# Minibinder substitutions against a Flavobacteriaceae TonB C-terminal domain-containing protein

Target sequence: MQRVFVLLLIICASSCEYFNAKKIASEDIFKEEISAINWNDVDNYPTFSSCDSLQVKTDRKSCFENTLSQHITNSLQNETIIVSQDIEDTILLEFQVSKTGKISIKHINLSETIEVEIPEIKNMISNSLNSLPQIYPALKRDQPVKAEFKLPIIIKVD

Starting binder: PELLAQQGNERLYRNDDGQLFFAYDDKDNEIVYLFLLTDKGRILREKAFEAADFSEDEIDTAFLQ

Predicted complex (target, then binder):
Amino acid sequence: MQRVFVLLLIICASSCEYFNAKKIASEDIFKEEISAINWNDVDNYPTFSSCDSLQVKTDRKSCFENTLSQHITNSLQNETIIVSQDIEDTILLEFQVSKTGKISIKHINLSETIEVEIPEIKNMISNSLNSLPQIYPALKRDQPVKAEFKLPIIIKVD
Amino acid sequence: PELLAQQGNERLYRNDDGQLFFAYDDKDNEIVYLFLLTDKGRILREKAFEAADFSEDEIDTAFLQ
């Protein structure tokens, strides 16, 4: 009786240990290679054709953001804006570029002062996007993908 | 193909020939990325599918073209 229980315990322990060791080794290997993939990053950010000469990924991203920011700022400078006090403030434009290169505003964070003084500012920003040149979408592993941005825009009205 | 593991957007398969495949679901973009892995878990091949076109039946033939 006692020798039978000992044999059963040895068999169970051997099976569990072997199975666990095999499983752990296989999963650890796959986890290391696959976990190196950053699924939250893209290979190429959205871009304008005017940024094509730049080769460095971060320079191309900055070119896209600066080109967009300058486009919006230039459009606002062409608007008639009348304020009761001088304004120098920063708004945060949250937008996305779809996998087809369509830009859309997700949110505009701005102060109460700007809301009161320039009630049409969100419409002005939205309308400025209609005159953008073509946007080429972000790429991840050769696939067009959605990309999201938070772009600070400095508003200065005297 | 046999599903070995699934967590979140990640799936690991083994086919009848013992080949390993990793699938990642990019749900926001409706893309499935499929990877053929070596025995050591390195990426040997990769292919992307529109999510509507992907099925497990396609895994065995995904890289034969």
């Amino acid at each position: 009786m006692q020798r039978v229980f000992v044999l059963l315990l040895i068999i169970c322990a051997s099976s569990c240990e072997y199975f666990n060791a095999k499983k752990i080794a296989s999963e650890d290997i796959f986890k290391e290679e696959i976990s190196a993939i950053n699924w939250n990053d893209v290979d190429n950010y959205p871009t304008f054709s005017s940024c094509d000469s730049l080769q460095v990924k971060t320079d191309r991203k900055s070119c896209f953001e600066n080109t967009l920011s300058q486009h919006i700022t230039n459009s606002l400078q062409n608007e008639t804006i009348i304020v009761s006090q001088d304004i120098e403030d920063t708004i945060l434009l949250e937008f996305q570029v779809s996998k087809t290169g369509k830009i859309s505003i997700k949110h505009i964070n701005l102060s109460e002062t700007i809301e009161v003084e320039i009630p049409e500012i969100k419409n002005m920003i939205s309308n400025s996007l209609n005159s953008l040149p073509q946007i080429y979408p972000a790429l991840k592993r050769d696939q067009p993908v959605k990309a999201e941005f938070k772009l600070p825009i400095i508003i200065k009205v005297d | 193909p046999e599903l070995l593991a699934q967590q979140g957007n990640e799936r690991l398969y083994r086919n009848d020939d013992g080949q390993l495949f990793f699938a990642y679901d990019d749900k926001d973009n409706e893309i499935v990325y499929l990877f053929l892995l070596t025995d050591k878990g390195r990426i040997l091949r990769e292919k992307a599918f529109e999510a509507a076109d992907f099925s497990e039946d396609e895994i065995d033939t995904a890289f034969l073209q």

However plausible, the structures and binding effects described here were computed, not measured.

## Contacts with target Arg141, Trp39 and Phe30

The first design carried N29D/E46I. Binder loop residue Asn29 had hydrogen bonded with target Lys99 and Lys146 through backbone atoms and rested against target Val145, while binder Glu46 formed a salt bridge with target Arg141. The pair was best read as a large downgrade to predicted binding, so the starting binder remained the working design. No reliable complex emerged. Isoleucine cannot pair with arginine, a plausible cost, though N29D may have contributed.

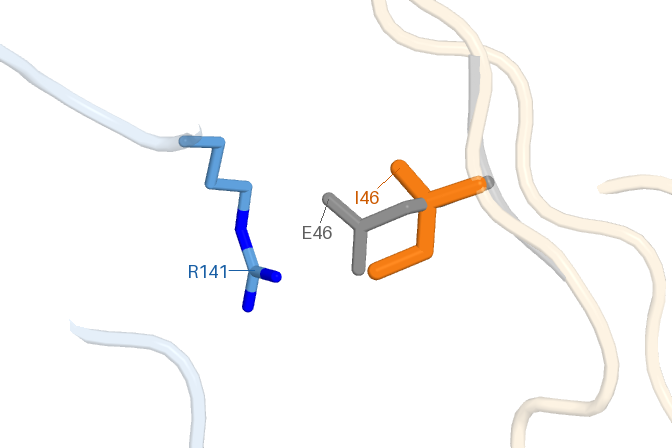
E46I beside target Arg141, with the old side chain gray, the new one orange and target residues blue. Only one of the repeated predictions is pictured each time, with dashes for its possible hydrogen bonds; the text counts only contacts that most of the models share.

Y24W/T38H changed a strand tyrosine lying on target Trp39 and a loop threonine with no steady contact. In their presence, modelled binding appeared diminished. Trp24 still met target Trp39 and His38 stayed free, but the binder shifted, and its Asp26 gained a salt bridge to target Lys140. The larger ring may have forced the move.

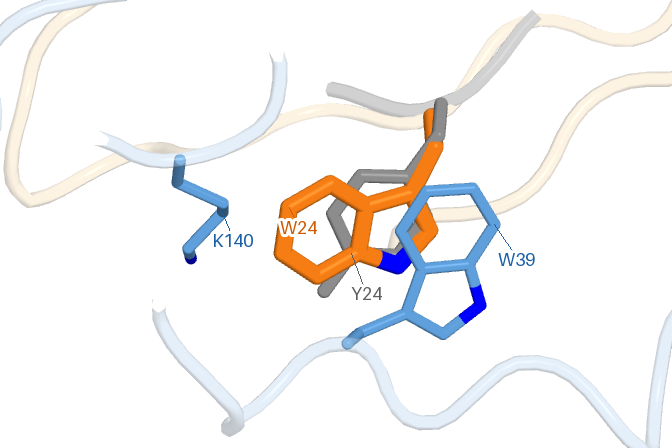
Y24W with target Trp39 and Lys140.

L12W/E46D altered two strand residues, the leucine against target Phe30 and the glutamate paired with target Arg141. For this variant, predicted binding was far worse, and its placement was uncertain. Aspartate keeps the charge but may be too short to reach, and tryptophan may have crowded the leucine's site.

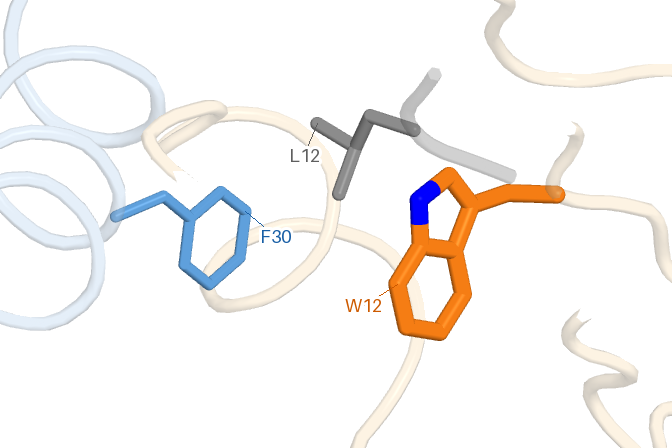
L12W with target Phe30.

## Target Ile34 and the binder's loops

F22P/I31A replaced strand residues touching target Ile34 and Gln143, respectively. Set against the working design, the variant was a much weaker predicted binder, with no dependable bound structure. Both substitutions removed nonpolar surface, and proline, lacking a backbone NH, probably disturbed the sheet.

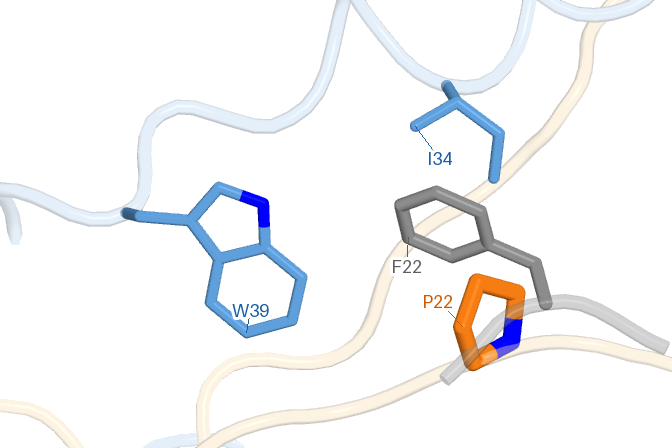
F22P with target Ile34 and Trp39.

N29Y/R42K changed the asparagine beside target Lys99, Val145 and Lys146, and a loop arginine grazing target Glu33. With both, engagement was expected to be severely impaired. Tyr29 lay against target Lys140, Val145 and Lys146 without the earlier hydrogen bonds, while Lys42 still grazed target Glu33. The binder moved, its Tyr33 left target Gln143, and its Asp26 paired with target Lys140. The bulky ring likely displaced the loop from its backbone contacts.

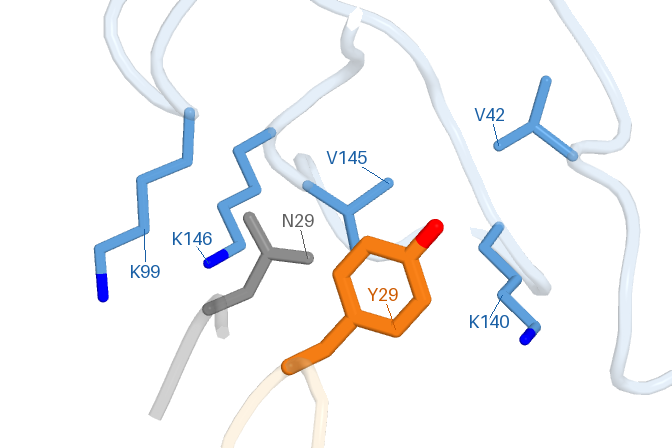
N29Y with target Lys99, Lys140, Val145 and Lys146.

L20I/F22Y changed a leucine with no steady contact and the phenylalanine on target Ile34, both in one strand. Compared with the working design, it was predicted to enhance affinity, and it became the new working design. Ile20 made no lasting contact and Tyr22 stayed on target Ile34, so the contacts did not explain the gain. Isoleucine's preference for strands or the added hydroxyl may have helped.

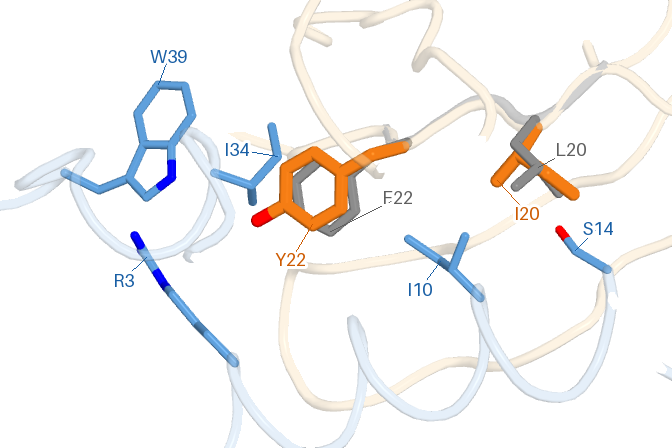
F22Y and L20I with target residues including Ile34 and Trp39.

## The periphery and the contact with target Lys146

L4A/D39E involved a strand leucine and a loop aspartate, neither in steady contact. It amounted to a neutral change in predicted binding and was not carried forward. The binder shifted, but both new residues stayed off the target, which probably explained the tolerance.

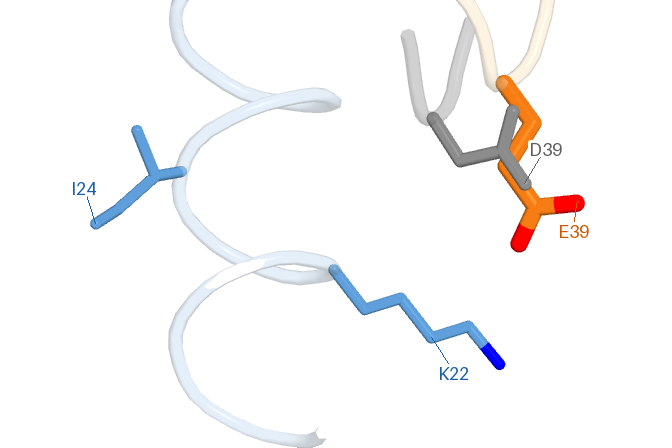
D39E with target Lys22 and Ile24.

A5I/K40L replaced a strand alanine clear of the target and a loop lysine brushing target Glu32. In their presence, computed binding appeared sharply diminished, and no trustworthy complex formed. Such sparse contacts did not explain the loss, though added hydrophobic bulk may have unsettled the binder's fold.

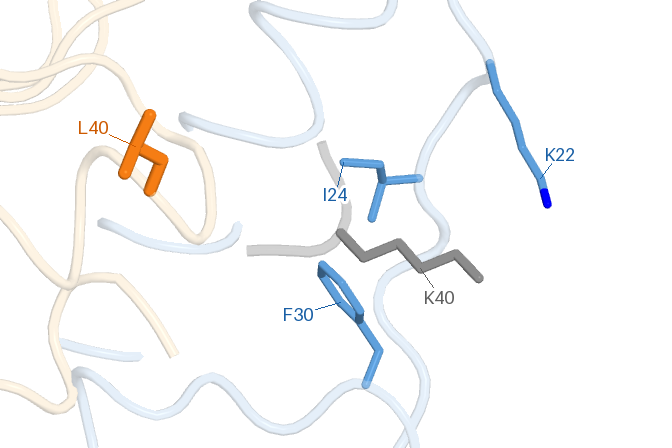
K40L with target Lys22, Ile24 and Phe30.

Y22F/N29D reverted the tyrosine on target Ile34 and put a charge on the asparagine bonded to target Lys99 and Lys146. This variant was predicted to bind worse. Both residues kept their contacts, and binder Asp26 gained a salt bridge to target Lys140. The lost hydroxyl or the new charge could have been responsible. Since aspartate could hold the loop's contacts, E46I looked the likelier problem in the first design.

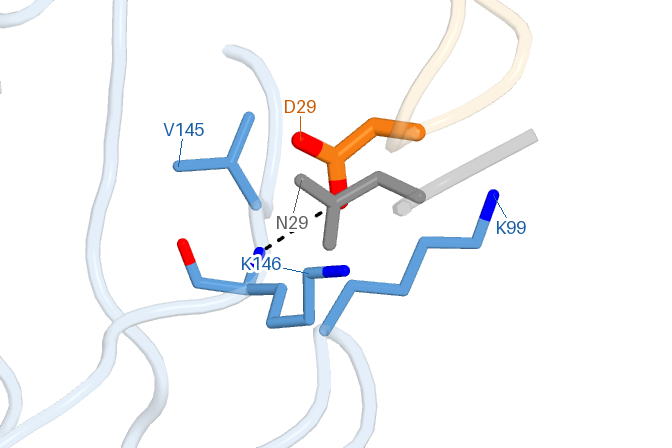
N29D with target Lys99, Val145 and Lys146.

Y24W/N29Y enlarged both the tyrosine on target Trp39 and the asparagine beside target Val145 and Lys146. Against the working design, it was a far weaker predicted binder, and no convincing arrangement was found. Each substitution had earlier accompanied a shift of the binder, and together they may have left too little room.

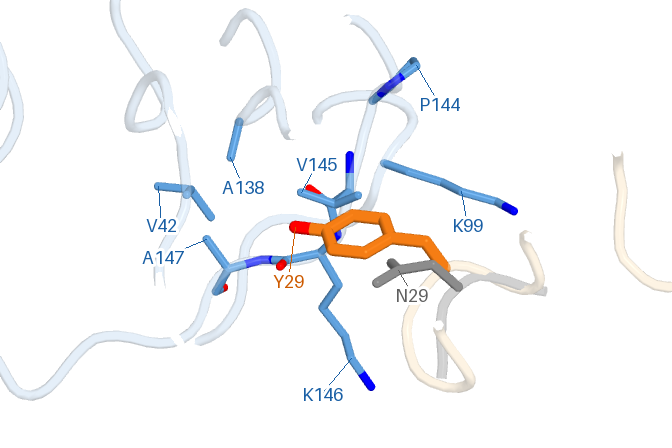
N29Y with target residues including Lys99, Val145 and Lys146.

## The central strands and flanking loops

I31M/Y33M changed neighbors on one strand. Ile31 had touched target Gln143, while Tyr33 lay against target Trp39, Arg141 and Gln143 and hydrogen bonded to the backbone of target Lys140. With these substitutions, engagement was expected to be greatly impaired. The complex could not be modelled with confidence. Flexible methionines probably replaced neither the branched side chain nor the flat ring and its hydroxyl.

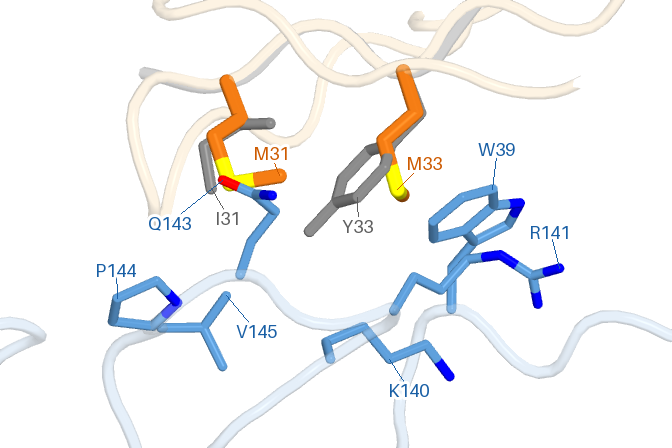
Y33M and I31M with target residues including Trp39, Lys140, Arg141 and Gln143.

Y24L/I43R replaced the tyrosine on target Trp39 and a loop isoleucine that nestled against target Glu33 and Ile34, with a backbone hydrogen bond to the former. It was predicted to reduce affinity greatly, leaving the binding mode unresolved. Leucine gave up aromatic contact, and arginine, despite the nearby glutamate, may have suited the nonpolar target Ile34 poorly.

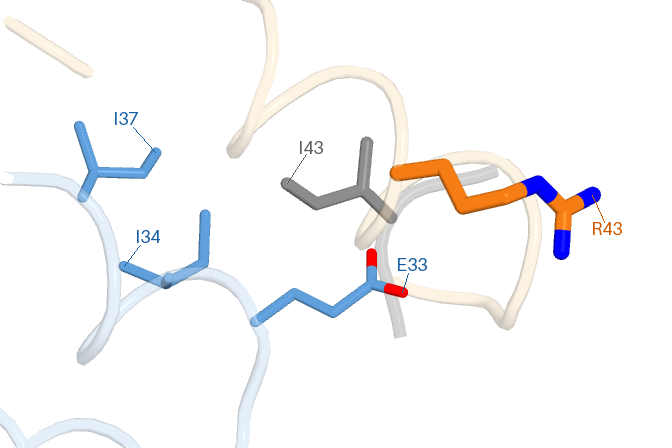
I43R with target Glu33, Ile34 and Ile37.

N29K/L37W altered the asparagine between target Lys99 and Lys146 and a strand leucine on target Ile34. This pair was a major downgrade to modelled binding and gave no reliable complex. A lysine among target lysines could have been repelled, or tryptophan could have overfilled the leucine's space.

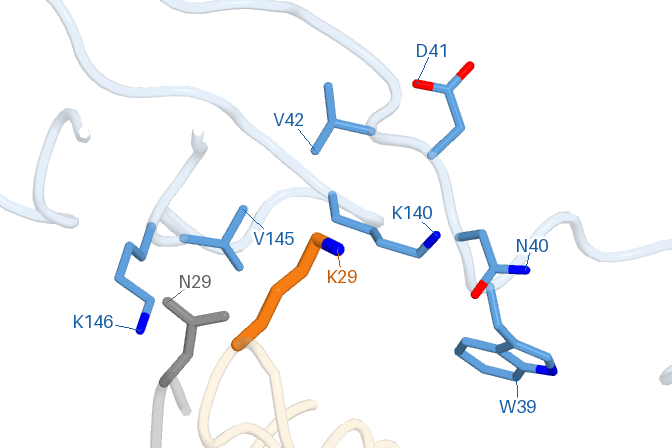
N29K with target residues including Lys140, Val145 and Lys146.

## Charged contacts and the patch around target Ile37

E30D/E46Q changed two strand glutamates, one skimming target Lys99 and the other paired with target Arg141. In their presence, predicted binding appeared diminished. The binder shifted, Asp30 had no steady contact, and Gln46 hydrogen bonded to target Arg141. Glutamine keeps glutamate's reach without its charge, which may explain a milder loss than in the designs with isoleucine or aspartate there.

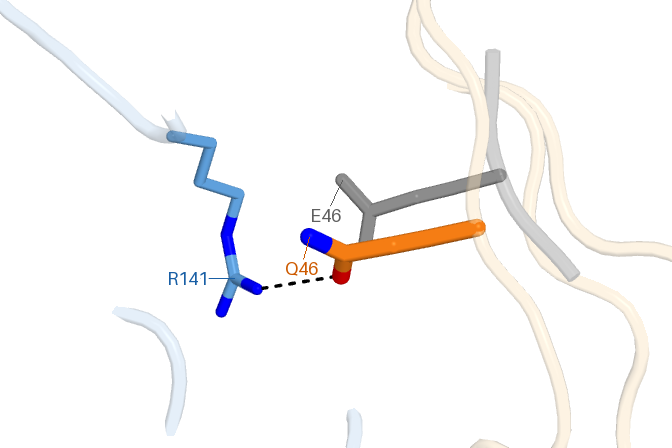
E46Q with target Arg141.

E10F/D28S replaced a strand glutamate without steady contact and a loop aspartate lightly touching target Lys146. The variant was predicted to bind far worse, with no well-defined position on the target. The contacts offered little explanation, although both substitutions removed negative charge that may have complemented the target's basic residues.

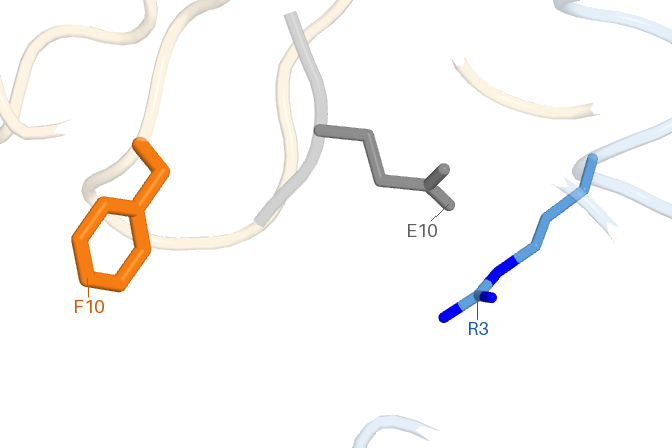
E10F with target Arg3.

F35Q/E46Y changed the strand phenylalanine set among target Ile34, Ile37, Trp39 and Arg141, and the glutamate paired with that arginine. Relative to the working design, it was a much weaker predicted binder, and its docking was uncertain. It probably lost both hydrophobic burial and the neighboring charge pair.

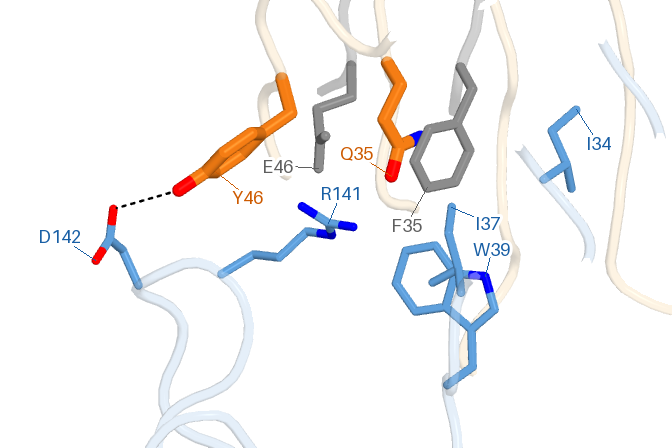
F35Q and E46Y with target Ile34, Ile37, Trp39 and Arg141.

D26N/K40S changed a strand aspartate grazing target Val145 and the loop lysine brushing target Glu32. With both, engagement was expected to be enhanced, and this became the working design. Asn26 still grazed target Val145, Ser40 made no steady contact, and binder Tyr33 gained packing against target Lys140. Removing the charge at position 26 may have freed that lysine to lie on the ring, but neither substitution was tested alone.

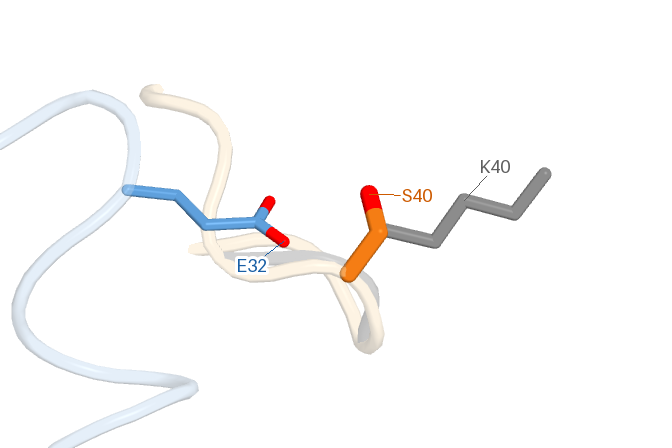
K40S with target Glu32.

## The resulting interface

The best design carried L20I/F22Y/D26N/K40S and was predicted to bind far better than the starting binder. Its confidently modelled interface included a hydrogen bond from binder Tyr22 to target Trp39.

Final binder: PELLAQQGNERLYRNDDGQIFYAYDNKDNEIVYLFLLTDSGRILREKAFEAADFSEDEIDTAFLQ

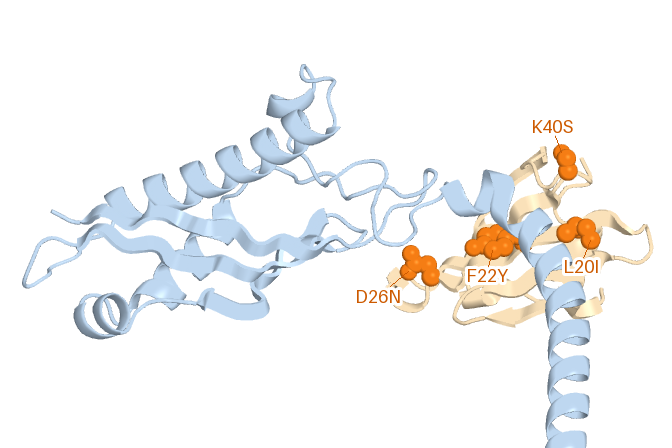
The whole final complex, with the target pale blue, the binder pale orange and the substituted side chains as orange spheres.

The predictions favored an aromatic sheet face over target Ile34, Ile37 and Trp39, with tyrosines at binder positions 22, 24 and 33 and phenylalanine at 35. Around it they favored aliphatic side chains, with binder Leu37 and Ile43 on target Ile34 and binder Ile31 on target Gln143. At the polar margins, they preferred a full-length glutamate at 46 for target Arg141 and a compact asparagine at 29 for the backbone bonds with target Lys99 and Lys146. Small neutral residues at 26 and 40 did well together.

Because substitutions came in pairs, individual effects remained inferences. The predictions disfavored designs with added bulk at 12, 24, 29 or 37, proline in a strand, a positive charge at 29 or 43, or loss of the central aromatic rings. An extra salt bridge from binder Asp26 to target Lys140 appeared only in designs with weaker predicted binding, so a new contact alone was no sign of improvement.